# Side-chain replacements in an antibody Fv against a Serratia YmgB/AriR family protein

The starting design is an antibody Fv modelled against a mostly helical face of a Serratia protein from the YmgB/AriR family of biofilm development regulators. All structures and binding effects here are computed and await experimental testing.

Target: MRADSLSQDEIHKLKSIELIIGHCVVILLVKKMRISAENILSQIVIEMESTPDEDKFKLYRAALEFLGTNSKFPSLNNFNTSRK

Starting design: VH: QVQLPESGPRLVKPSETLSLTCSVSGESINSDKKIWTWIRQHPGKGLEWIGNILPFGITLYSPSLKTRLTISIDTSKNQFYLRLNSATAADTAVYYCARKSRLDDGGIHQFFGFDVWGQGTTVTVSS VL: DIVMTQSPLSLPVTPGEPASISCRSSQSLLKSDGRNLLDWYLQKPGQSPQLLIYLASNRASGVPDRFSGSGSGTYFTLKISRVEAEDVGVYYCMQSYEIHRTFGQGTKVEIK

In silico complex, binder last:
Amino acid sequence: MRADSLSQDEIHKLKSIELIIGHCVVILLVKKMRISAENILSQIVIEMESTPDEDKFKLYRAALEFLGTNSKFPSLNNFNTSRK
Amino acid sequence: QVQLPESGPRLVKPSETLSLTCSVSGESINSDKKIWTWIRQHPGKGLEWIGNILPFGITLYSPSLKTRLTISIDTSKNQFYLRLNSATAADTAVYYCARKSRLDDGGIHQFFGFDVWGQGTTVTVSS
Amino acid sequence: DIVMTQSPLSLPVTPGEPASISCRSSQSLLKSDGRNLLDWYLQKPGQSPQLLIYLASNRASGVPDRFSGSGSGTYFTLKISRVEAEDVGVYYCMQSYEIHRTFGQGTKVEIK
């Protein structure tokens, strides 16, 4: 639940997610793309789509769930409403 | 059998919002191995990827459309949506929804491909 | 963006004869694991597109073995060993290498 009370398994999972985020940031930098929460999430989706490895796929999907649960991104509805 | 019917207005006036619905039948839209996608085909031209959405609300958008584009999902209605603001004649096309699925090659390797498509709906942007 | 260029754009064919379509990408589609992120789709007249070939060379489920894909990097080929009347339509290559997915402009195959 809270990050400051994580179990050993949760700590290991978080470290794996950190490596995935770092990997995706490096890809964005090589592609000369802006580093943003939106671009990082999009890059994680691309890496998830392209991996043949089921274990890596599950890690990428877990990273997306973690970031979607624990970070704030503009809701599509809120963003749409702001643009009226 | 999984089906992806598209629905929405066939005629849109310039500067108005193009809005479409994809209704997923035959399976839950809330799947960890599916990515829900909009693709369009301009008159006499080829296919153009618009964008996609995962059940968590995570989206990827075509850069040329991103500033006008919203894709959203409603898992309780088993639907996902396309909104394209400030429509112009260049937005006239047949619009498809498609499922991008993680497919098995008969072994441990998997990949994603657009394996199910809707029948397409024609949208005309005209005065 | 990765530009996908198909050749030819129009391909009249005689049933029973072979056919070949090429697709070139402006950047390599080859991943470090040896896979090429290039798919082929067929859109038959009046129908939605259907997946034909994935990862450059693998036939999708239900696709006849007269269809084959090959190539690597920036150049890819789709071949039909013996064209049948049901093979008419527009063939598209598509890359999944980067965030903005792009299609070739299409190759119209028709009976002549």
């Amino acid at each position: 639940m809270r990050a400051d009370s994580l179990s050993q398994d949760e700590i290991h999972k978080l470290k794996s997610i950190e490596l995935i985020i770092g990997h995706c940031v490096v890809i964005l930098l090589v592609k000369k793309m802006r580093i943003s929460a939106e671009n990082i999430l999009s890059q994680i989706v691309i890496e998830m789509e392209s991996t043949p490895d089921e274990d890596k796929f599950k890690l990428y999907r877990a990273a997306l769930e973690f970031l979607g649960t624990n970070s704030k991104f503009p809701s599509l509805n809120n963003f749409n409403t702001s643009r009226k | 059998q999984v089906q992806l019917p598209e629905s929405g207005p066939r005629l849109v006036k310039p500067s108005e919002t193009l809005s479409l619905t994809c209704s997923v039948s035959g399976e839950s839209i809330n799947s960890d191995k599916k990515i829900w996608t909009w693709i369009r085909q301009h008159p006499g031209k080829g296919l153009e990827w618009i964008g996609n959405i995962l059940p968590f609300g995570i989206t990827l958008y075509s850069p040329s459309l991103k500033t006008r584009l919203t894709i959203s999902i409603d898992t309780s209605k088993n639907q996902f949506y396309l909104r394209l603001n400030s429509a112009t004649a260049a937005d006239t096309a047949v619009y498809y929804c498609a499922r991008k699925s993680r497919l098995d090659d008969g072994g441990i390797h998997q990949f994603f491909g657009f394996d199910v498509w809707g029948q397409g709906t024609t949208v005309t942007v005209s005065s | 963006d990765i530009v996908m260029t198909q050749s030819p754009l129009s391909l009249p064919v005689t049933p029973g004869e072979p056919a070949s379509i090429s697709c070139r990408s402006s950047q390599s589609l080859l991943k470090s694991d040896g896979r090429n992120l290039l798919d082929w789709y067929l859109q038959k007249p009046g129908q939605s597109p259907q997946l034909l070939i994935y990862l450059a060379s693998n036939r999708a489920s239900g696709v006849p073995d007269r269809f084959s894909g090959s190539g690597s990097g920036t150049y890819f080929t789709l071949k039909i060993s013996r064209v049948e009347a049901e093979d008419v339509g527009v063939y598209y290559c598509m890359q999944s290498y980067e965030i903005h997915r792009t299609f070739g402009q299409g190759t119209k195959v028709e009976i002549k």

Numbering runs sequentially along each chain. Antibody residues carry the prefix VH or VL, and unprefixed residues belong to the target.

CDR-H2 lays hydrophobic side chains against S42, V45, L64 and E65. CDR-H3 and CDR-L3 meet E49, while CDR-H1 and CDR-H3 reach E54 and F57. CDR-L1 lies beside S50 and P52. Each variant is made from, and compared with, the best design so far, called the template.

## VH R102->Y + VL Y97->I

VH R102, in CDR-H3, forms a salt bridge with E54, hydrogen-bonds to the T51 backbone and packs against F57. VL Y97, in CDR-L3, only grazes the target's K31 and I46.

Predicted affinity is lower, and the pose shifts. VL I97 remains peripheral, while VH Y102 keeps only the F57 contact. Losing arginine's polar interactions is the likelier cause.

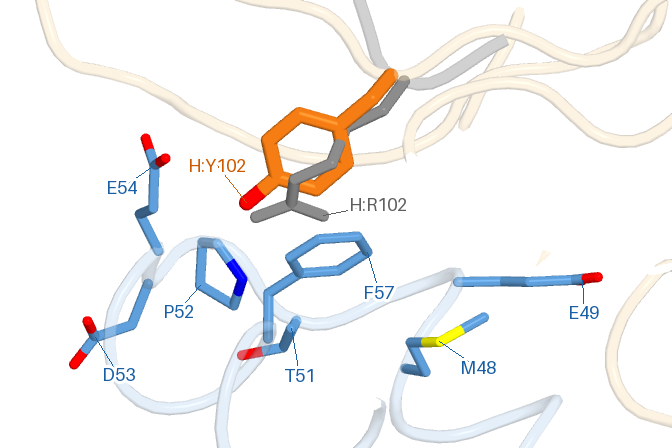
VH R102->Y near target T51, E54 and F57, with the old side chain gray, the new one orange and target residues blue. Each close-up shows one of several predicted models, with close polar atoms joined by dashes; the text goes by what most predictions agree on, which may be fewer bonds.

## VH N52->Y + VH R102->S + VH I108->L

VH N52, in CDR-H2, brushes E49, and VH I108, in CDR-H3, has no stable contact. VH R102 engages T51, E54 and F57.

This variant has much lower predicted affinity and no reliable pose. Serine lacks arginine's reach and charge, although a bulky tyrosine near E49 could also interfere.

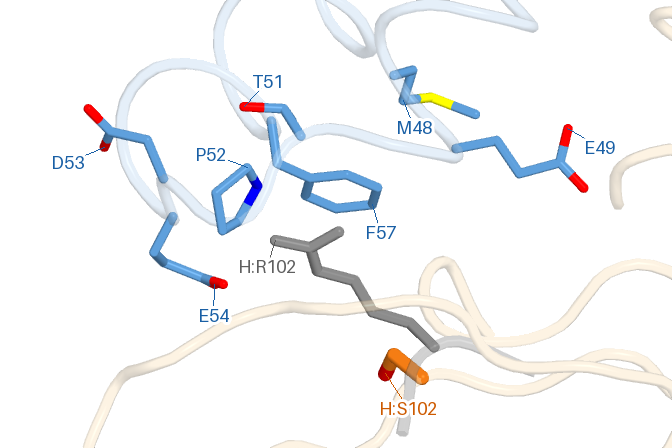
VH R102->S beside target T51, E54 and F57.

## VH T59->V + VH R102->N

VH T59, in CDR-H2, lightly touches L76, while VH R102 again starts out paired with E54.

Predicted affinity is far lower, and the Fv cannot be placed with confidence. Valine closely resembles threonine in shape, so suspicion falls on the short, neutral asparagine, which cannot form the salt bridge.

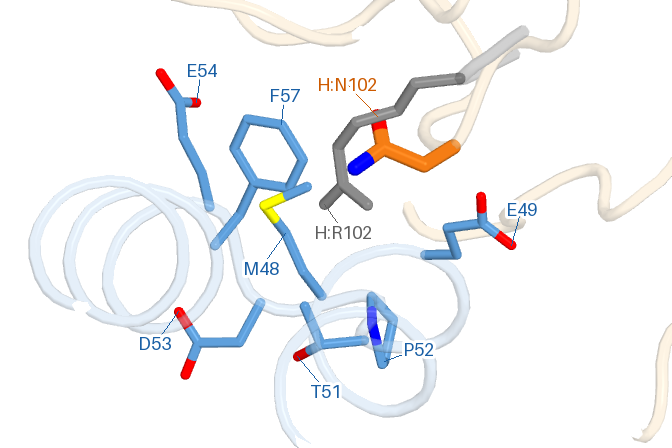
VH R102->N with target T51, E54 and F57.

## VH H109->L + VL R101->N

VH H109, in CDR-H3, skims P52. VL R101, in CDR-L3, forms a salt bridge with E49.

The result is lower predicted affinity, with an uncertain pose. Removing a positive partner of E49 is a plausible explanation, but the leucine may share responsibility.

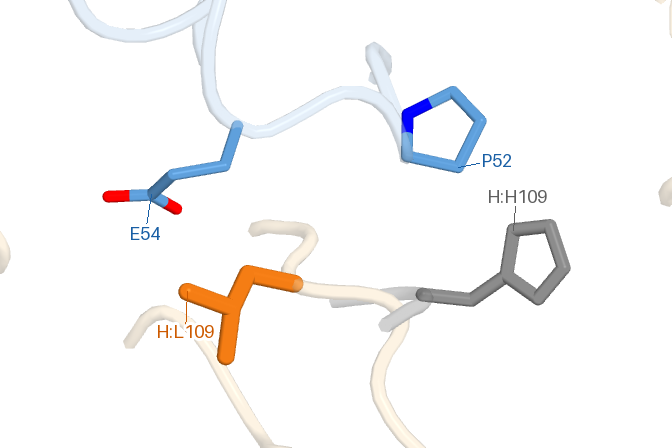
VH H109->L, overlaid on the template's pose, near target P52 and E54.

## VH L60->F + VH K100->R

VH L60, in CDR-H2, rests on S42 and V45. VH K100, in CDR-H3, pairs with E49.

Predicted affinity is higher, and this variant becomes the template. VH F60 extends the packing to L41, and VH R100 preserves the salt bridge. VH I58 also gains contact with G68, and VL K31 with S50. The broader ring probably covers the helix more fully, though this pair alone cannot apportion the gain.

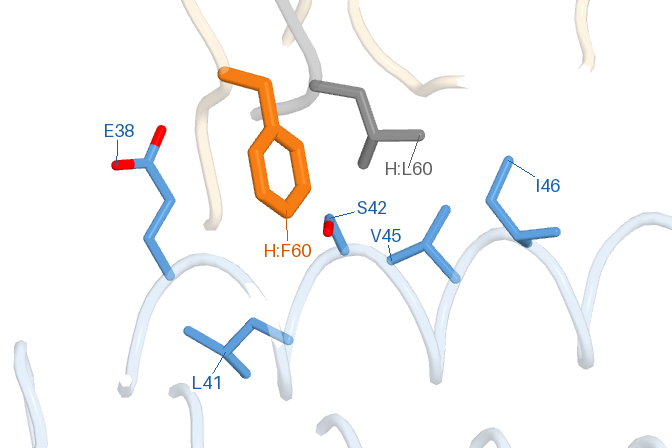
VH L60->F against target L41, S42 and V45.

## VH F60->Y + VL K31->R

VH F60 covers L41, S42 and V45. VL K31, in CDR-L1, forms a salt bridge with E47 and both hydrogen-bonds to and packs against S50.

Despite the conservative chemistry, predicted affinity is much lower. VH Y60 retains the packing and adds a hydrogen bond to the L41 backbone, while VL R31 loses the hydrogen bond to S50. Elsewhere, VH F56 leaves R61, VL I99 leaves I46 and VH F112 gains F57. Accommodating the hydroxyl or the larger arginine may disturb neighbouring packing, but the contacts hardly explain so large a drop.

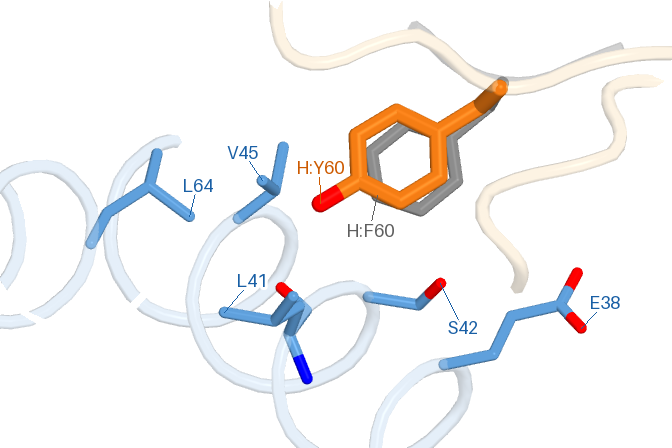
VH F60->Y alongside target L41, S42 and V45.

## VH I29->V + VH R100->K + VL L30->V

VH I29 and VL L30, in CDR-H1 and CDR-L1, make no sustained contact with the target. VH R100 pairs with E49.

Predicted affinity is essentially unchanged, and the template is retained. Both valines stay clear of the target, and lysine maintains the salt bridge. Either long, positive side chain appears adequate here, which points to VH F60 as the main source of the earlier gain.

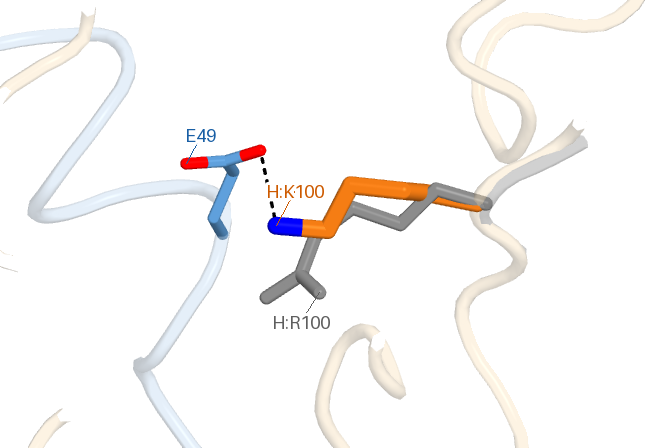
VH R100->K next to target E49.

## VH R102->T + VL D33->F

VH R102 links T51, E54 and F57, whereas VL D33, in CDR-L1, has no consistent partner.

Much lower predicted affinity follows, with no dependable pose. The new phenylalanine may contribute, but every variant lacking VH R102 has fared poorly, suggesting that its combination of length, charge and hydrogen bonding anchors CDR-H3.

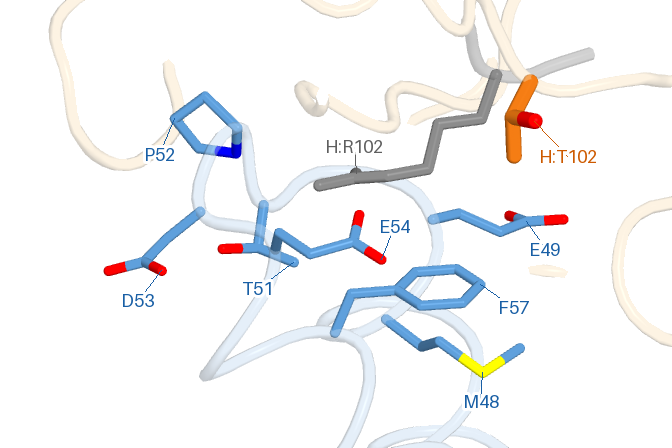
VH R102->T near target T51, E54 and F57.

## VH F60->M + VH R100->I

VH F60 lies across L41, S42 and V45, and VH R100 supplies a countercharge to E49.

Here predicted affinity is lower. Methionine reaches the same residues as the ring, but isoleucine makes no lasting contact. VL K31 loses its polar bonds to E47 and S50, and VH K33 leaves F57, although VH Q110 gains S50. The missing E49 salt bridge is the most evident cost, and flexible methionine may also pack less effectively.

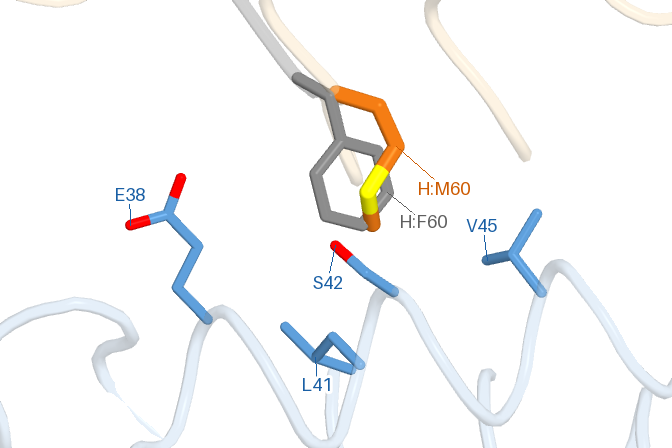
VH F60->M against target L41, S42 and V45.

## VH F56->H + VH R100->K

VH F56, in CDR-H2, packs against R61, L64 and E65, while VH R100 pairs with E49.

The variant's predicted affinity is lower. VH K100 keeps the salt bridge, and VL L37 gains contact with S50. VH H56 touches E65 and T69 but abandons R61 and L64. Since lysine was tolerated earlier, the smaller, more polar histidine probably accounts for the decline.

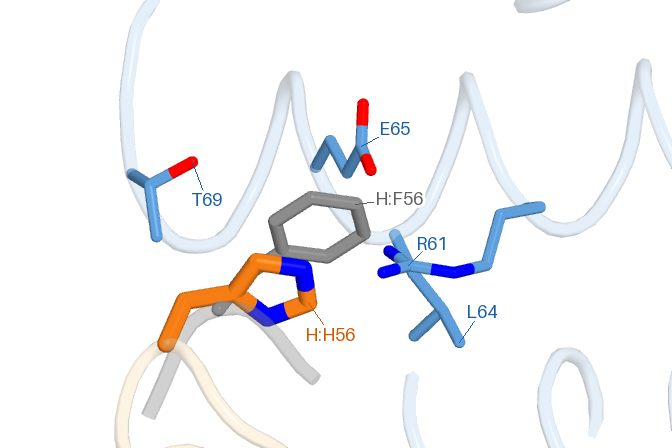
VH F56->H among target R61, L64, E65 and T69.

## VH L54->Q + VH R100->H + VL Y97->E

VH L54, in CDR-H2, sits on V45, VH R100 pairs with E49, and VL Y97 rests against the target's K31.

The pose moves, and predicted affinity is far lower. Glutamine still meets V45, but histidine barely reaches E49 and glutamate only grazes I46. VL K31 loses E47 and S50. A polar group on a hydrophobic patch, a broken salt bridge and added negative charge near an acidic surface could each contribute.

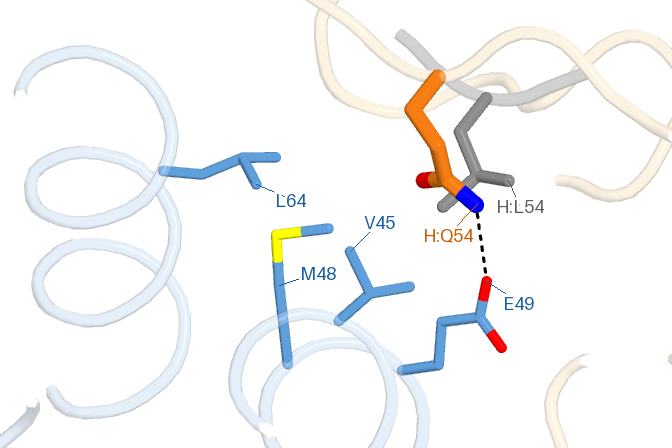
VH L54->Q with target V45, M48, E49 and L64.

## VH R100->N + VH H109->I

VH R100 forms its E49 salt bridge, and in this template VH H109 packs against and hydrogen-bonds to E54.

Predicted affinity is lower than the template's. Asparagine scarcely touches E49, and isoleucine has no persistent contact. Both glutamates lose a polar partner, which new packing of VH F112 on F57 apparently cannot offset.

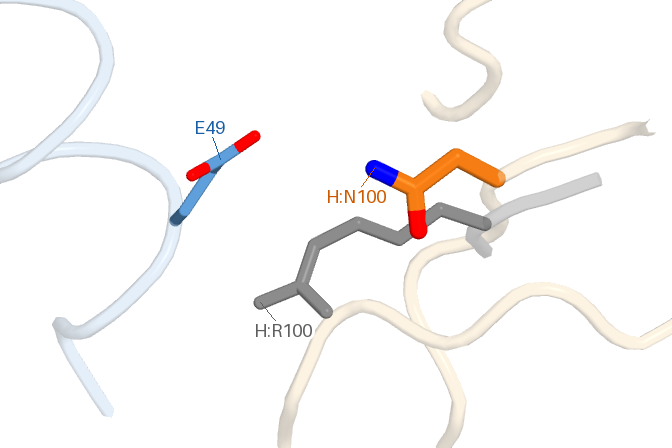
VH R100->N beside target E49.

## VH P55->I + VL L37->Y

Neither VH P55, in CDR-H2, nor VL L37, in CDR-L1, touches the target consistently in the template.

This pair gives higher predicted affinity and is carried forward as the new template. VL Y37 packs against S50, VH I55 brushes R61, and VH D32 gains F57. VL K31 loses its contacts with E47 and S50, so these appear dispensable. Tyrosine's reach may help, as may a loop relieved of proline's constraint, but the two effects cannot be separated.

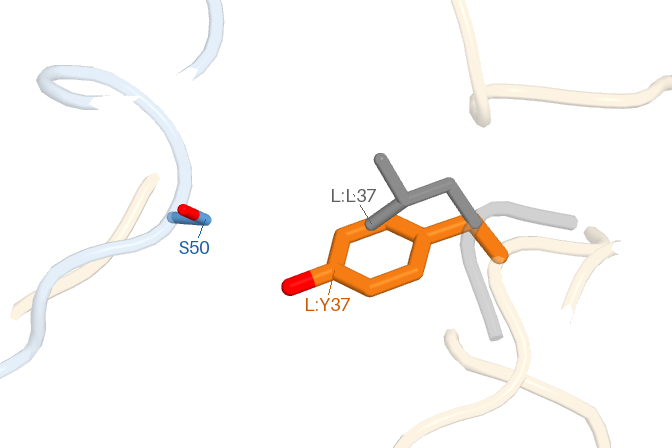
VL L37->Y next to target S50.

## VH D32->E + VH F56->L + VL R35->K

VH D32, in CDR-H1, packs against F57 and R61 and forms a salt bridge with the latter. VH F56 now spans R61, L64, E65 and T69. VL R35, in CDR-L1, hydrogen-bonds to the S50 backbone.

Together they leave predicted affinity much lower. Glutamate keeps the salt bridge and the F57 contact but no longer packs on R61. Leucine covers only L64 and E65, and lysine loses the hydrogen bond. Each preserves general chemistry while sacrificing fit, and the losses probably accumulate.

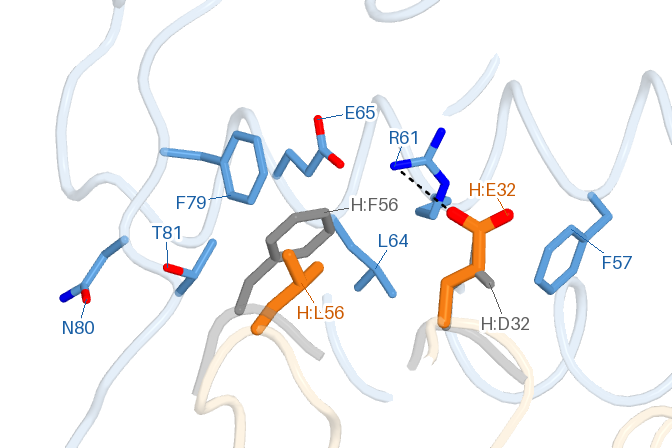
VH F56->L and VH D32->E near target F57, R61, L64 and E65.

## VH G106->R + VH H109->K + VL D33->N

VH G106, in CDR-H3, has no regular target contact. VH H109 packs against and hydrogen-bonds to E54, and VL D33 just reaches S50.

Predicted affinity is higher, making this variant the template. VH K109 forms a salt bridge with E54 and packs against P52, while VH R106 stays unengaged and VL N33 marginal. VH Q110 gains S50 as VL Y37 leaves it, and VH K33 gives up its E54 salt bridge. The new lysine may be a better placed partner, but all three replacements make the Fv more positive, which could suit this acidic surface.

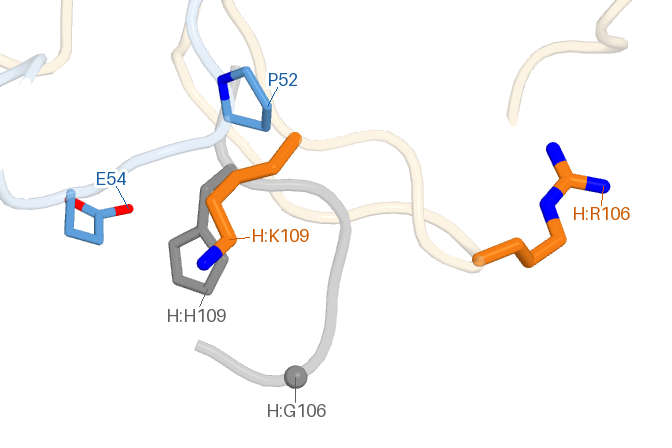
VH H109->K and VH G106->R with target P52 and E54.

## The final design and the target's preferences

The last template is the best overall, with a confidently modelled interface and much higher predicted affinity than the start. It carries VH P55->I + VH L60->F + VH K100->R + VH G106->R + VH H109->K + VL D33->N + VL L37->Y.

Final design: VH: QVQLPESGPRLVKPSETLSLTCSVSGESINSDKKIWTWIRQHPGKGLEWIGNILIFGITFYSPSLKTRLTISIDTSKNQFYLRLNSATAADTAVYYCARRSRLDDRGIKQFFGFDVWGQGTTVTVSS VL: DIVMTQSPLSLPVTPGEPASISCRSSQSLLKSNGRNYLDWYLQKPGQSPQLLIYLASNRASGVPDRFSGSGSGTYFTLKISRVEAEDVGVYYCMQSYEIHRTFGQGTKVEIK

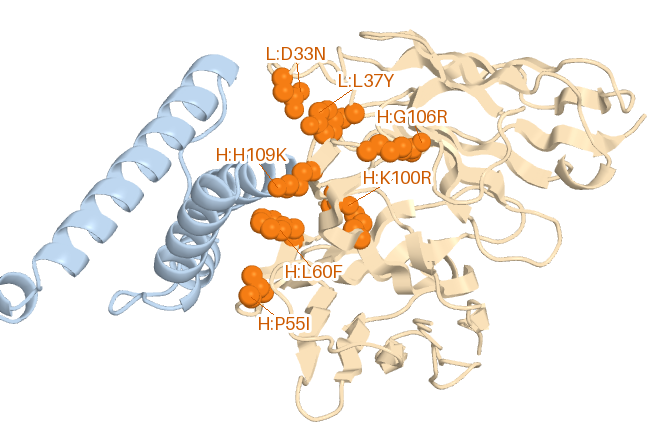
The final complex, with the target pale blue, the Fv pale orange and side chains that differ from the start as orange spheres.

The predictions favor long, positive side chains facing the target's glutamates: arginine or lysine at VH 100 and arginine at VL 101 for E49, and VH R102 and VH K109 for E54. In the model, VH K66 likewise pairs with E38, and VH D32 complements R61.

The helices appear to want broad hydrophobic coverage, with VH F60 over L41, S42 and V45, and VH F56 over R61, L64, E65 and T69. VH L54, VH I58 and VL I99 add aliphatic packing, while VH F111 rests on E49 and F57 and makes a backbone hydrogen bond with E49.

Although replacements were always tested in combination, the predictions consistently disfavor neutral side chains at VH 100 and VH 102. They also caution against smaller or more polar substitutes for VH F56 and VH F60, even apparently conservative ones.